Biochemist: The target is Blc, a bacterial outer membrane lipoprotein of the lipocalin family. Its sequence is: MNKIYSALFGACIFLTSFSAYSQTSDVAVKTIPSLDVPRYLGTWYEIAKYPNWFQKKCASNTKAVYSARGDGTIKVLNSCKTAEGDMSEAEGTARQIGSKDSPKLEVRFAPAWLAFIPLVWGDYWVIDLDPQYQVAVVSDPRREYLWILSRTPQLDKKVYDETLQRIRDQQFDVRKLELTVQATPLKN
The binder is a 64-residue minibinder, and it starts as: EEEEEDEDEEEEEEYLEEIIKAYKEVIKTTGMDPKKLLIELVEYLKDHGFGDFVPVVIEAYEEQ

Backbone model:
Amino acid sequence: MNKIYSALFGACIFLTSFSAYSQTSDVAVKTIPSLDVPRYLGTWYEIAKYPNWFQKKCASNTKAVYSARGDGTIKVLNSCKTAEGDMSEAEGTARQIGSKDSPKLEVRFAPAWLAFIPLVWGDYWVIDLDPQYQVAVVSDPRREYLWILSRTPQLDKKVYDETLQRIRDQQFDVRKLELTVQATPLKN
Amino acid sequence: EEEEEDEDEEEEEEYLEEIIKAYKEVIKTTGMDPKKLLIELVEYLKDHGFGDFVPVVIEAYEEQ
């Protein structure tokens, strides 16, 4: 009796110590049913995000450009403006987990010879997307990260508020979201 | 105190420690050129704001 309880108790403790900070819900993160990757390609402006350690240098004008690579993966070109006013760019590779219409992707920016290491792949789960592919919400299975993305650098307030409500309905803490400054470029 | 900021620093450090550990493992267990991989890893670290960790990777190369 005591040996059985100790083993079960140890497993529970192990689970609780893993993600105490990020796990505010027992409900699994739900993605959209399917993703049409060709329609998803192109430019996405960051409207809001949870703060994260890998975007610390970014002060404004954060966006991503997605394009097809010939091998079935996706080229990811992220850019932002730093506080000093410099443009920062990073190129990565995204891959779908599962089928070609999977809304669950992984993204790597580390060199390709590190691609065998799971830690270099960040989760990219499309959890909300309108039928016209104009506004997307991206997260991960632990609700540690969250992005609201738009085809336009500014998002209509009513659309933004409706998006926030759907995010809240999925048990995300929207108070953690920070709005991204999208200043008008002086030059195209 | 901001506990989220401290947690982000811990996540960043854990990520970078695993990258350096993986570099050491790759040069030990494969025939890949340690200097070529070092150069690529250093460029990655600098480009992503992790330049403070470049000396640690160089030390790992020198220890081989």
Where does it sit?

Structural biologist: Against a largely greasy surface. The target offers Trp113, Leu114, Phe116, Ile117, Leu119 and Val120 on one side, with Trp53 and Phe54 in a nearby loop and Phe109, Ala110 and Pro111 in another. Charge surrounds this: Lys56, Lys57 and Lys176 are positive, Glu144 negative. The binder's helix 1 runs along Trp53, Leu119, Leu114 and Trp113, while helix 2 covers Trp113 and the Phe109 loop. Everything said here about binding, structures and outcomes alike, comes from computed predictions, not from measurements.

Biochemist: Take E7G/E12D/E40A first. In the parent sequence, Glu7 and Glu12 are on helix 1 and Glu40 is on helix 2. What happens?

Structural biologist: Predicted binding is greatly reduced, and the model no longer places the binder with confidence. In the parent, Glu7 rests against target Tyr21, Glu12 touches Trp53 and pairs with Lys56, and Glu40 hydrogen-bonds to Trp113. The design gives up or shortens three acidic side chains at once, which may cost several of these contacts, but nothing shows which change matters most. The parent stays as it was.

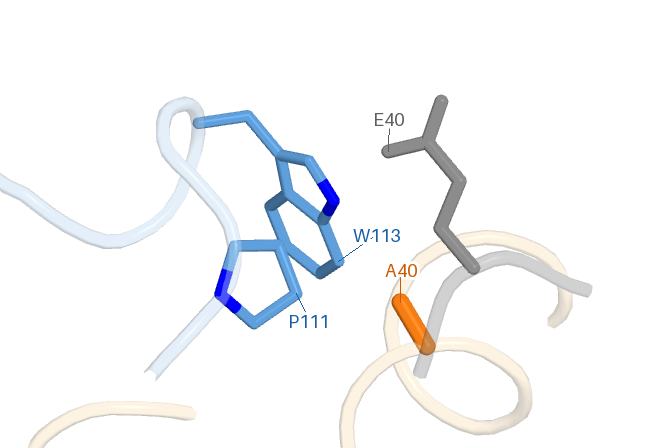
E40A, one of three mutations in this design, with the old side chain in gray, the new one in orange and the target's Pro111 and Trp113 in blue. Dashes in these pictures mark polar contacts in a single prediction; the discussion ignores those that don't recur across predictions.

Biochemist: What about Y15F, alone, in the middle of helix 1?

Structural biologist: This design is predicted to bind worse, so Tyr15 stays. Both Tyr15 and Phe15 lie against the target's Trp53 and Leu119, so the greasy contact survives the loss of the hydroxyl. The binding pose shifts, however, and Glu12 loses its salt bridge with Lys56. That lost charge pairing may be part of the cost.

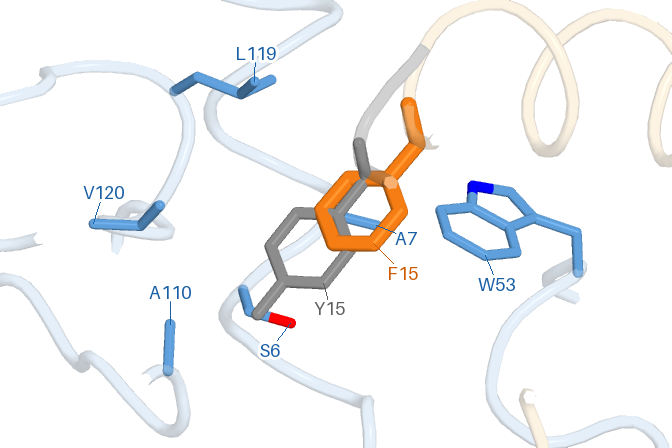
Y15F, shown with target residues including Trp53, Leu119 and Val120.

Biochemist: Next is E7Y/L41I/F50L. That touches helix 1, helix 2 and the loop after helix 2.

Structural biologist: Predicted binding drops sharply, again without a trustworthy pose. In the parent, Glu7 sits against Tyr21, Leu41 against Trp113 and Phe50 against Trp53. All three replacements are still able to make greasy contacts, so chemistry alone doesn't single out a culprit. The parent sequence is kept.

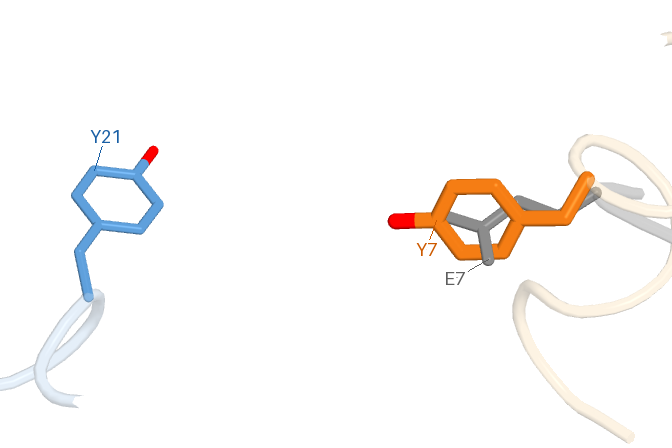
E7Y, one of three mutations in this design, beside the target's Tyr21.

Biochemist: And E14D/L41G/D47K, with Glu14 on helix 1 and the other two on helix 2?

Structural biologist: It is predicted to bind much worse, and no reliable pose emerges. Glu14 has only a marginal contact with Leu119 to begin with. Leu41 covers Trp113, and glycine has no side chain to do that. Asp47 hydrogen-bonds to Lys57 through its backbone, and a lysine there would bring positive charge near positive charge. Either of those last two changes could plausibly hurt, but they can't be separated here. The parent is unchanged.

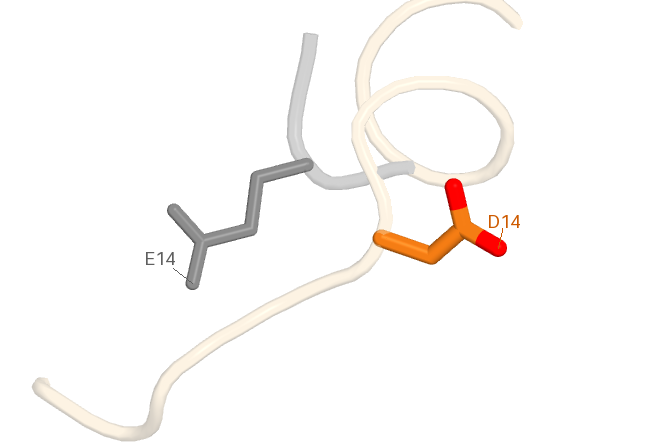
E14D, one of three mutations in this design, laid onto the parent's pose, with no target residue close enough to be drawn.

Biochemist: Position 47 comes up again by itself: D47N, which removes the negative charge but keeps the size.

Structural biologist: Predicted binding is essentially unchanged, so the parent keeps Asp47. The pose moves somewhat, yet the hydrogen bond to Lys57 remains. It comes from the binder's backbone, which probably explains why the side chain's charge matters little.

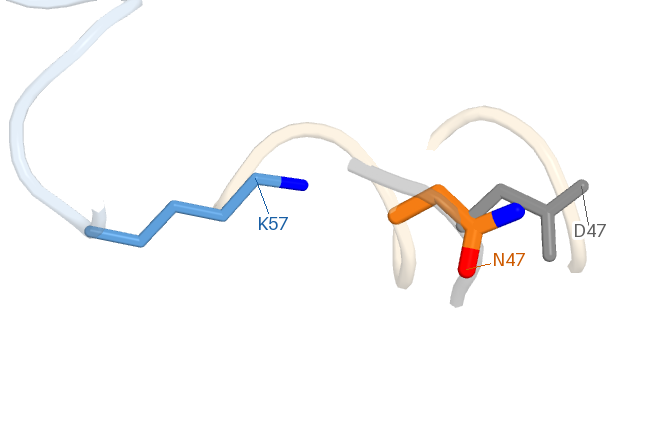
D47N, with the target's Lys57.

Biochemist: Then L37I, on helix 2. Both side chains are greasy and equal in size, but the branching differs.

Structural biologist: Predicted binding is reduced, and Leu37 stays. Leucine and isoleucine both lie against Trp113, though the pose shifts. The contact list doesn't explain the loss; a poorer fit of the differently branched side chain is one possibility.

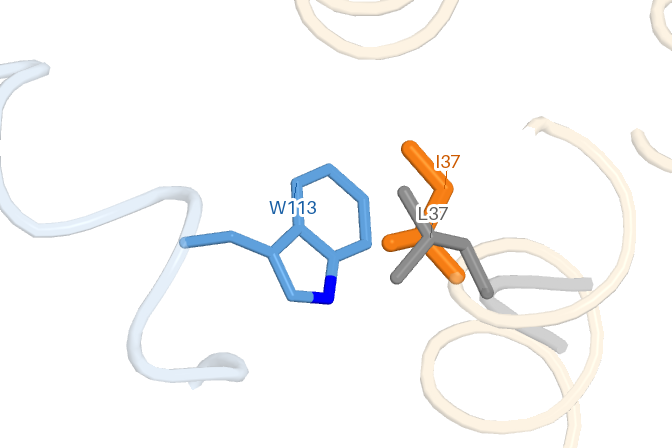
L37I, against the target's Trp113.

Biochemist: Y44F, further along helix 2, takes away one hydroxyl. How does that fare?

Structural biologist: Predicted binding is improved, so Phe44 enters the parent sequence. Before and after, the ring covers the target's Phe109, Ala110 and Pro111. The likely reason is that a fully nonpolar ring suits this greasy patch better than one carrying a hydroxyl. The pose also shifts, and Ile19 on helix 1 gains contact with Val120.

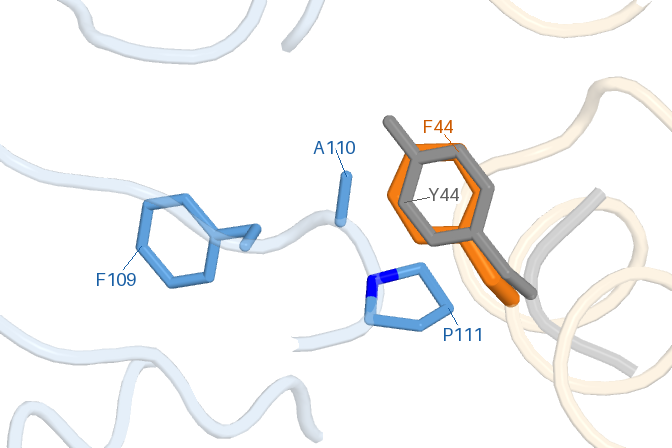
Y44F, over the target's Phe109, Ala110 and Pro111.

Biochemist: F50Y does the reverse in the loop after helix 2, adding a hydroxyl.

Structural biologist: It is predicted to bind worse, and Phe50 is retained. Phenylalanine and tyrosine both reach Trp53. Glu11 even moves away from the like charge of Glu144, which ought to help, so the contacts don't account for the result. The added polarity may simply be unwelcome beside Trp53.

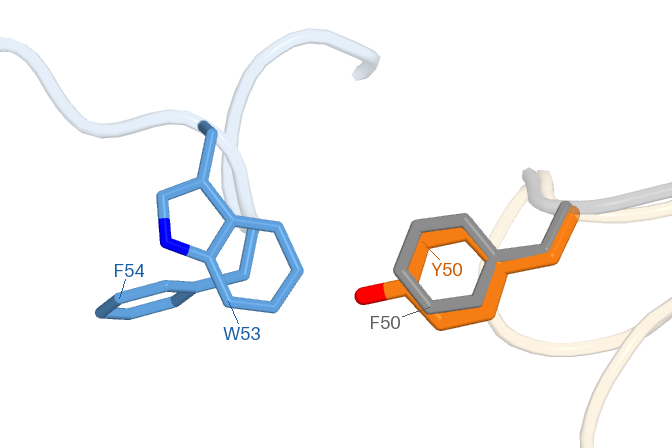
F50Y, near the target's Trp53 and Phe54.

Biochemist: Now M32L/H48F/F50L: one mutation in the loop between the helices, one on helix 2 and one in the loop after it.

Structural biologist: Predicted binding is improved, and all three mutations join the parent sequence. His48 touches Ala90 in the parent, whereas Phe48 reaches Trp53, Phe54 and Phe109. Leu50 stays on Trp53, while Leu32 loses the contact Met32 had with Trp113. The pose shifts: Lys46 takes over the backbone hydrogen bond to Lys57 from Asp47, and Ile19 lets go of Val120. The new aromatic contacts of Phe48 are the most obvious gain, but the three changes arrive together, so the credit is shared.

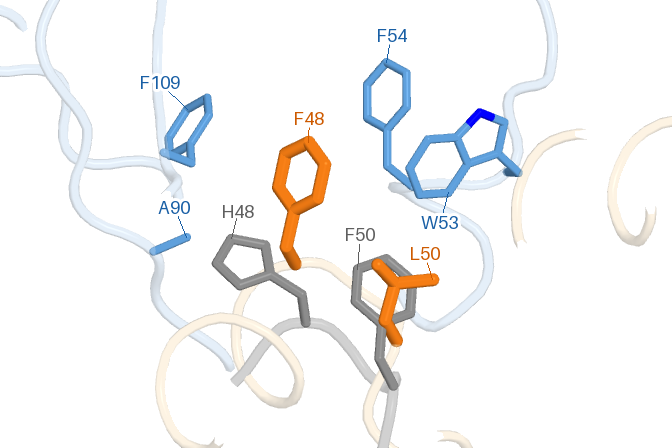
H48F and F50L, with the target's Trp53, Phe54, Ala90 and Phe109.

Biochemist: D8L/E25F/V57A follows. Asp8 and Glu25 are on helix 1, Val57 on helix 3.

Structural biologist: This design is predicted to bind better, and it becomes the parent. Asp8 had been touching Trp53 and pairing with Lys56; Leu8 gives up that salt bridge for light contact with Pro51, Asn52 and Trp53. Glu25 had no lasting contact, but Phe25 settles against Phe116. Position 57 stays clear of the target either way. Greasy contact at Phe116 may outweigh the lost charge pair, though no single mutation can be credited.

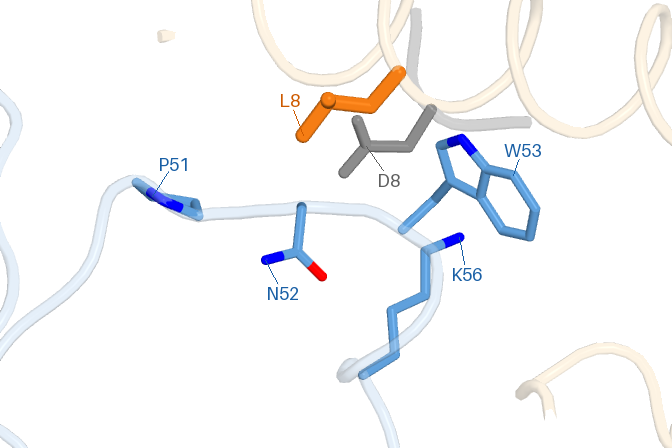
D8L, one of three mutations in this design, near the target's Pro51, Asn52, Trp53 and Lys56.

Biochemist: What of E40S/L41Q/K46L, all on helix 2?

Structural biologist: Predicted binding falls heavily, and the model finds no dependable pose. In the parent, Glu40 touches Pro111 and Trp113 and hydrogen-bonds to the latter, Leu41 covers Trp113, and Lys46 makes its backbone hydrogen bond to Lys57. Glutamine puts a polar group where a greasy one met Trp113, a plausible part of the damage, but the three effects remain tangled. The parent stands.

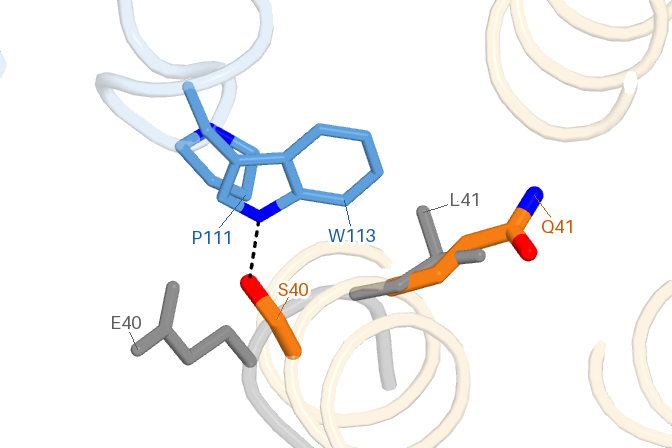
E40S and L41Q, two of three mutations in this design, beside the target's Pro111 and Trp113.

Biochemist: E12A/Y15R/L50A changes three residues that all touch Trp53.

Structural biologist: It is predicted to bind much worse, this time with a pose that can be read. Ala12 still touches Trp53 but loses the salt bridge with Lys56. Arg15 keeps to Trp53 and hydrogen-bonds to the backbone of Leu119, yet it comes near the target's Arg142, a like charge. Ala50 no longer reaches the target, and Ile19 leaves Leu114. Glu11 gains a hydrogen bond to Tyr145 and Leu8 touches Pro51, which evidently doesn't compensate. Lost greasy contact and poorly placed charge probably both contribute. The parent is kept.

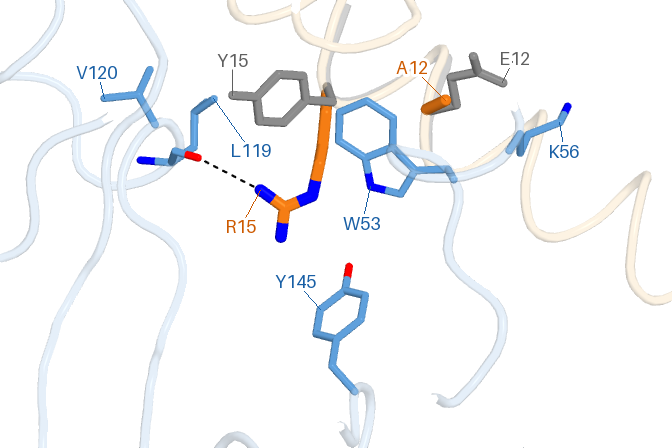
Y15R and E12A, two of three mutations in this design, with target residues including Trp53, Lys56 and Leu119.

Biochemist: A22G puts a glycine in the middle of helix 1, where it could loosen the helix. Does it?

Structural biologist: Predicted binding is improved, and Gly22 joins the parent sequence. Ala22 rests on Ile117; Gly22 only grazes Leu114, Phe116 and Ile117. As the pose shifts, Glu11 gains a hydrogen bond to Tyr145 and Tyr15 adds contact with Val120. Less bulk at position 22 may let its neighbors fit the surface better.

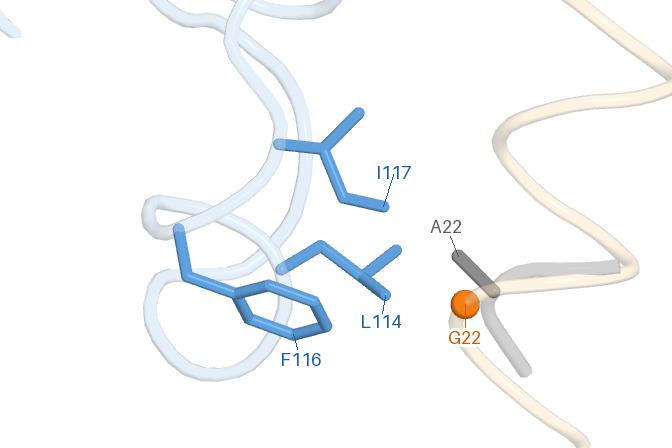
A22G, facing the target's Leu114, Phe116 and Ile117.

Biochemist: E4F, near the start of helix 1, trades charge for an aromatic ring.

Structural biologist: Predicted binding stays about the same, so the parent retains Glu4. The salt bridge with Lys176 disappears, and Phe4 lies against Pro51 instead. One contact seems to make up for the other.

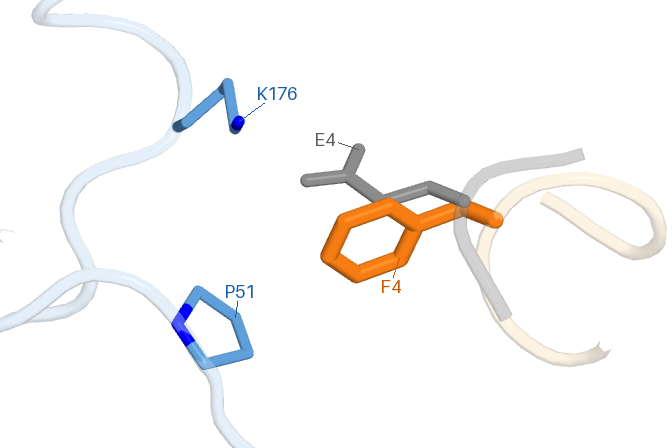
E4F, between the target's Pro51 and Lys176.

Biochemist: And E11M/F25P/L37Q, two on helix 1 and one on helix 2?

Structural biologist: Predicted binding is much reduced, with no pose to rely on. Glu11 hydrogen-bonds to Tyr145 despite sitting near Glu144, Phe25 covers Phe116, and Leu37 covers Trp113. Proline tends to break helices, and glutamine is polar where Trp113 meets leucine, so either could do harm; the design doesn't tell them apart. The parent sequence remains.

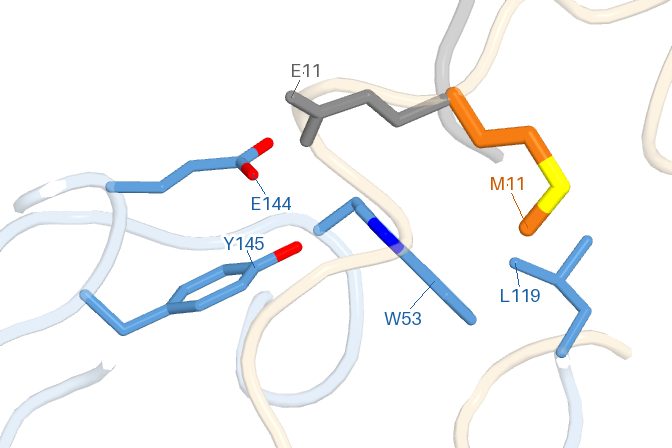
E11M, one of three mutations in this design, laid onto the parent's pose, with the target's Trp53, Leu119, Glu144 and Tyr145.

Biochemist: So which sequence comes out best overall?

Structural biologist: The parent that carries D8L, A22G, E25F, M32L, Y44F, H48F, F50L and V57A. It is predicted to bind much better than the starting sequence, with a confidently modelled interface: EEEEEDELEEEEEEYLEEIIKGYKFVIKTTGLDPKKLLIELVEFLKDFGLGDFVPVAIEAYEEQ

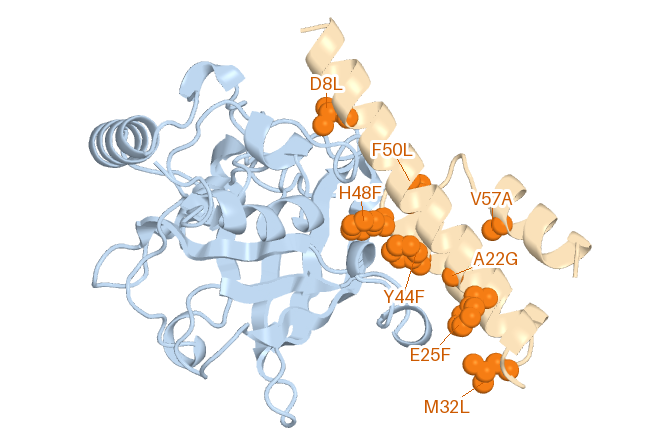
The whole final complex, with the target in pale blue, the binder in pale orange and the side chains that differ from the start as orange spheres.

Biochemist: What does this target want from a binder?

Structural biologist: The predictions favor greasy side chains over its greasy surface. Trp113 is met by Tyr23, Val26, Leu37 and Leu41. At 37, leucine is favored over isoleucine; at 41, every replacement appears only in a failing combination, so leucine is the cautious choice. Phe44 suits the Phe109 loop better than tyrosine does. Phe48 and Phe25 look favorable on Trp53 and Phe116, but each came in alongside other mutations.

Position 15 favors tyrosine, whose hydroxyl seems worth keeping, unlike the one at 44. Position 50 wants a nonpolar side chain: tyrosine is predicted to be worse than phenylalanine, and leucine is acceptable in the best design. Position 22 favors glycine.

Charge helps selectively. Glu12 beside Lys56 and Glu40 beside Trp113 are best kept, though their replacements were never tested alone. Glu4 seems replaceable, and Asp47 tolerates asparagine. What to avoid, as far as the combined designs show, is polar side chains facing Trp113, positive charge near Arg142 and proline within helix 1.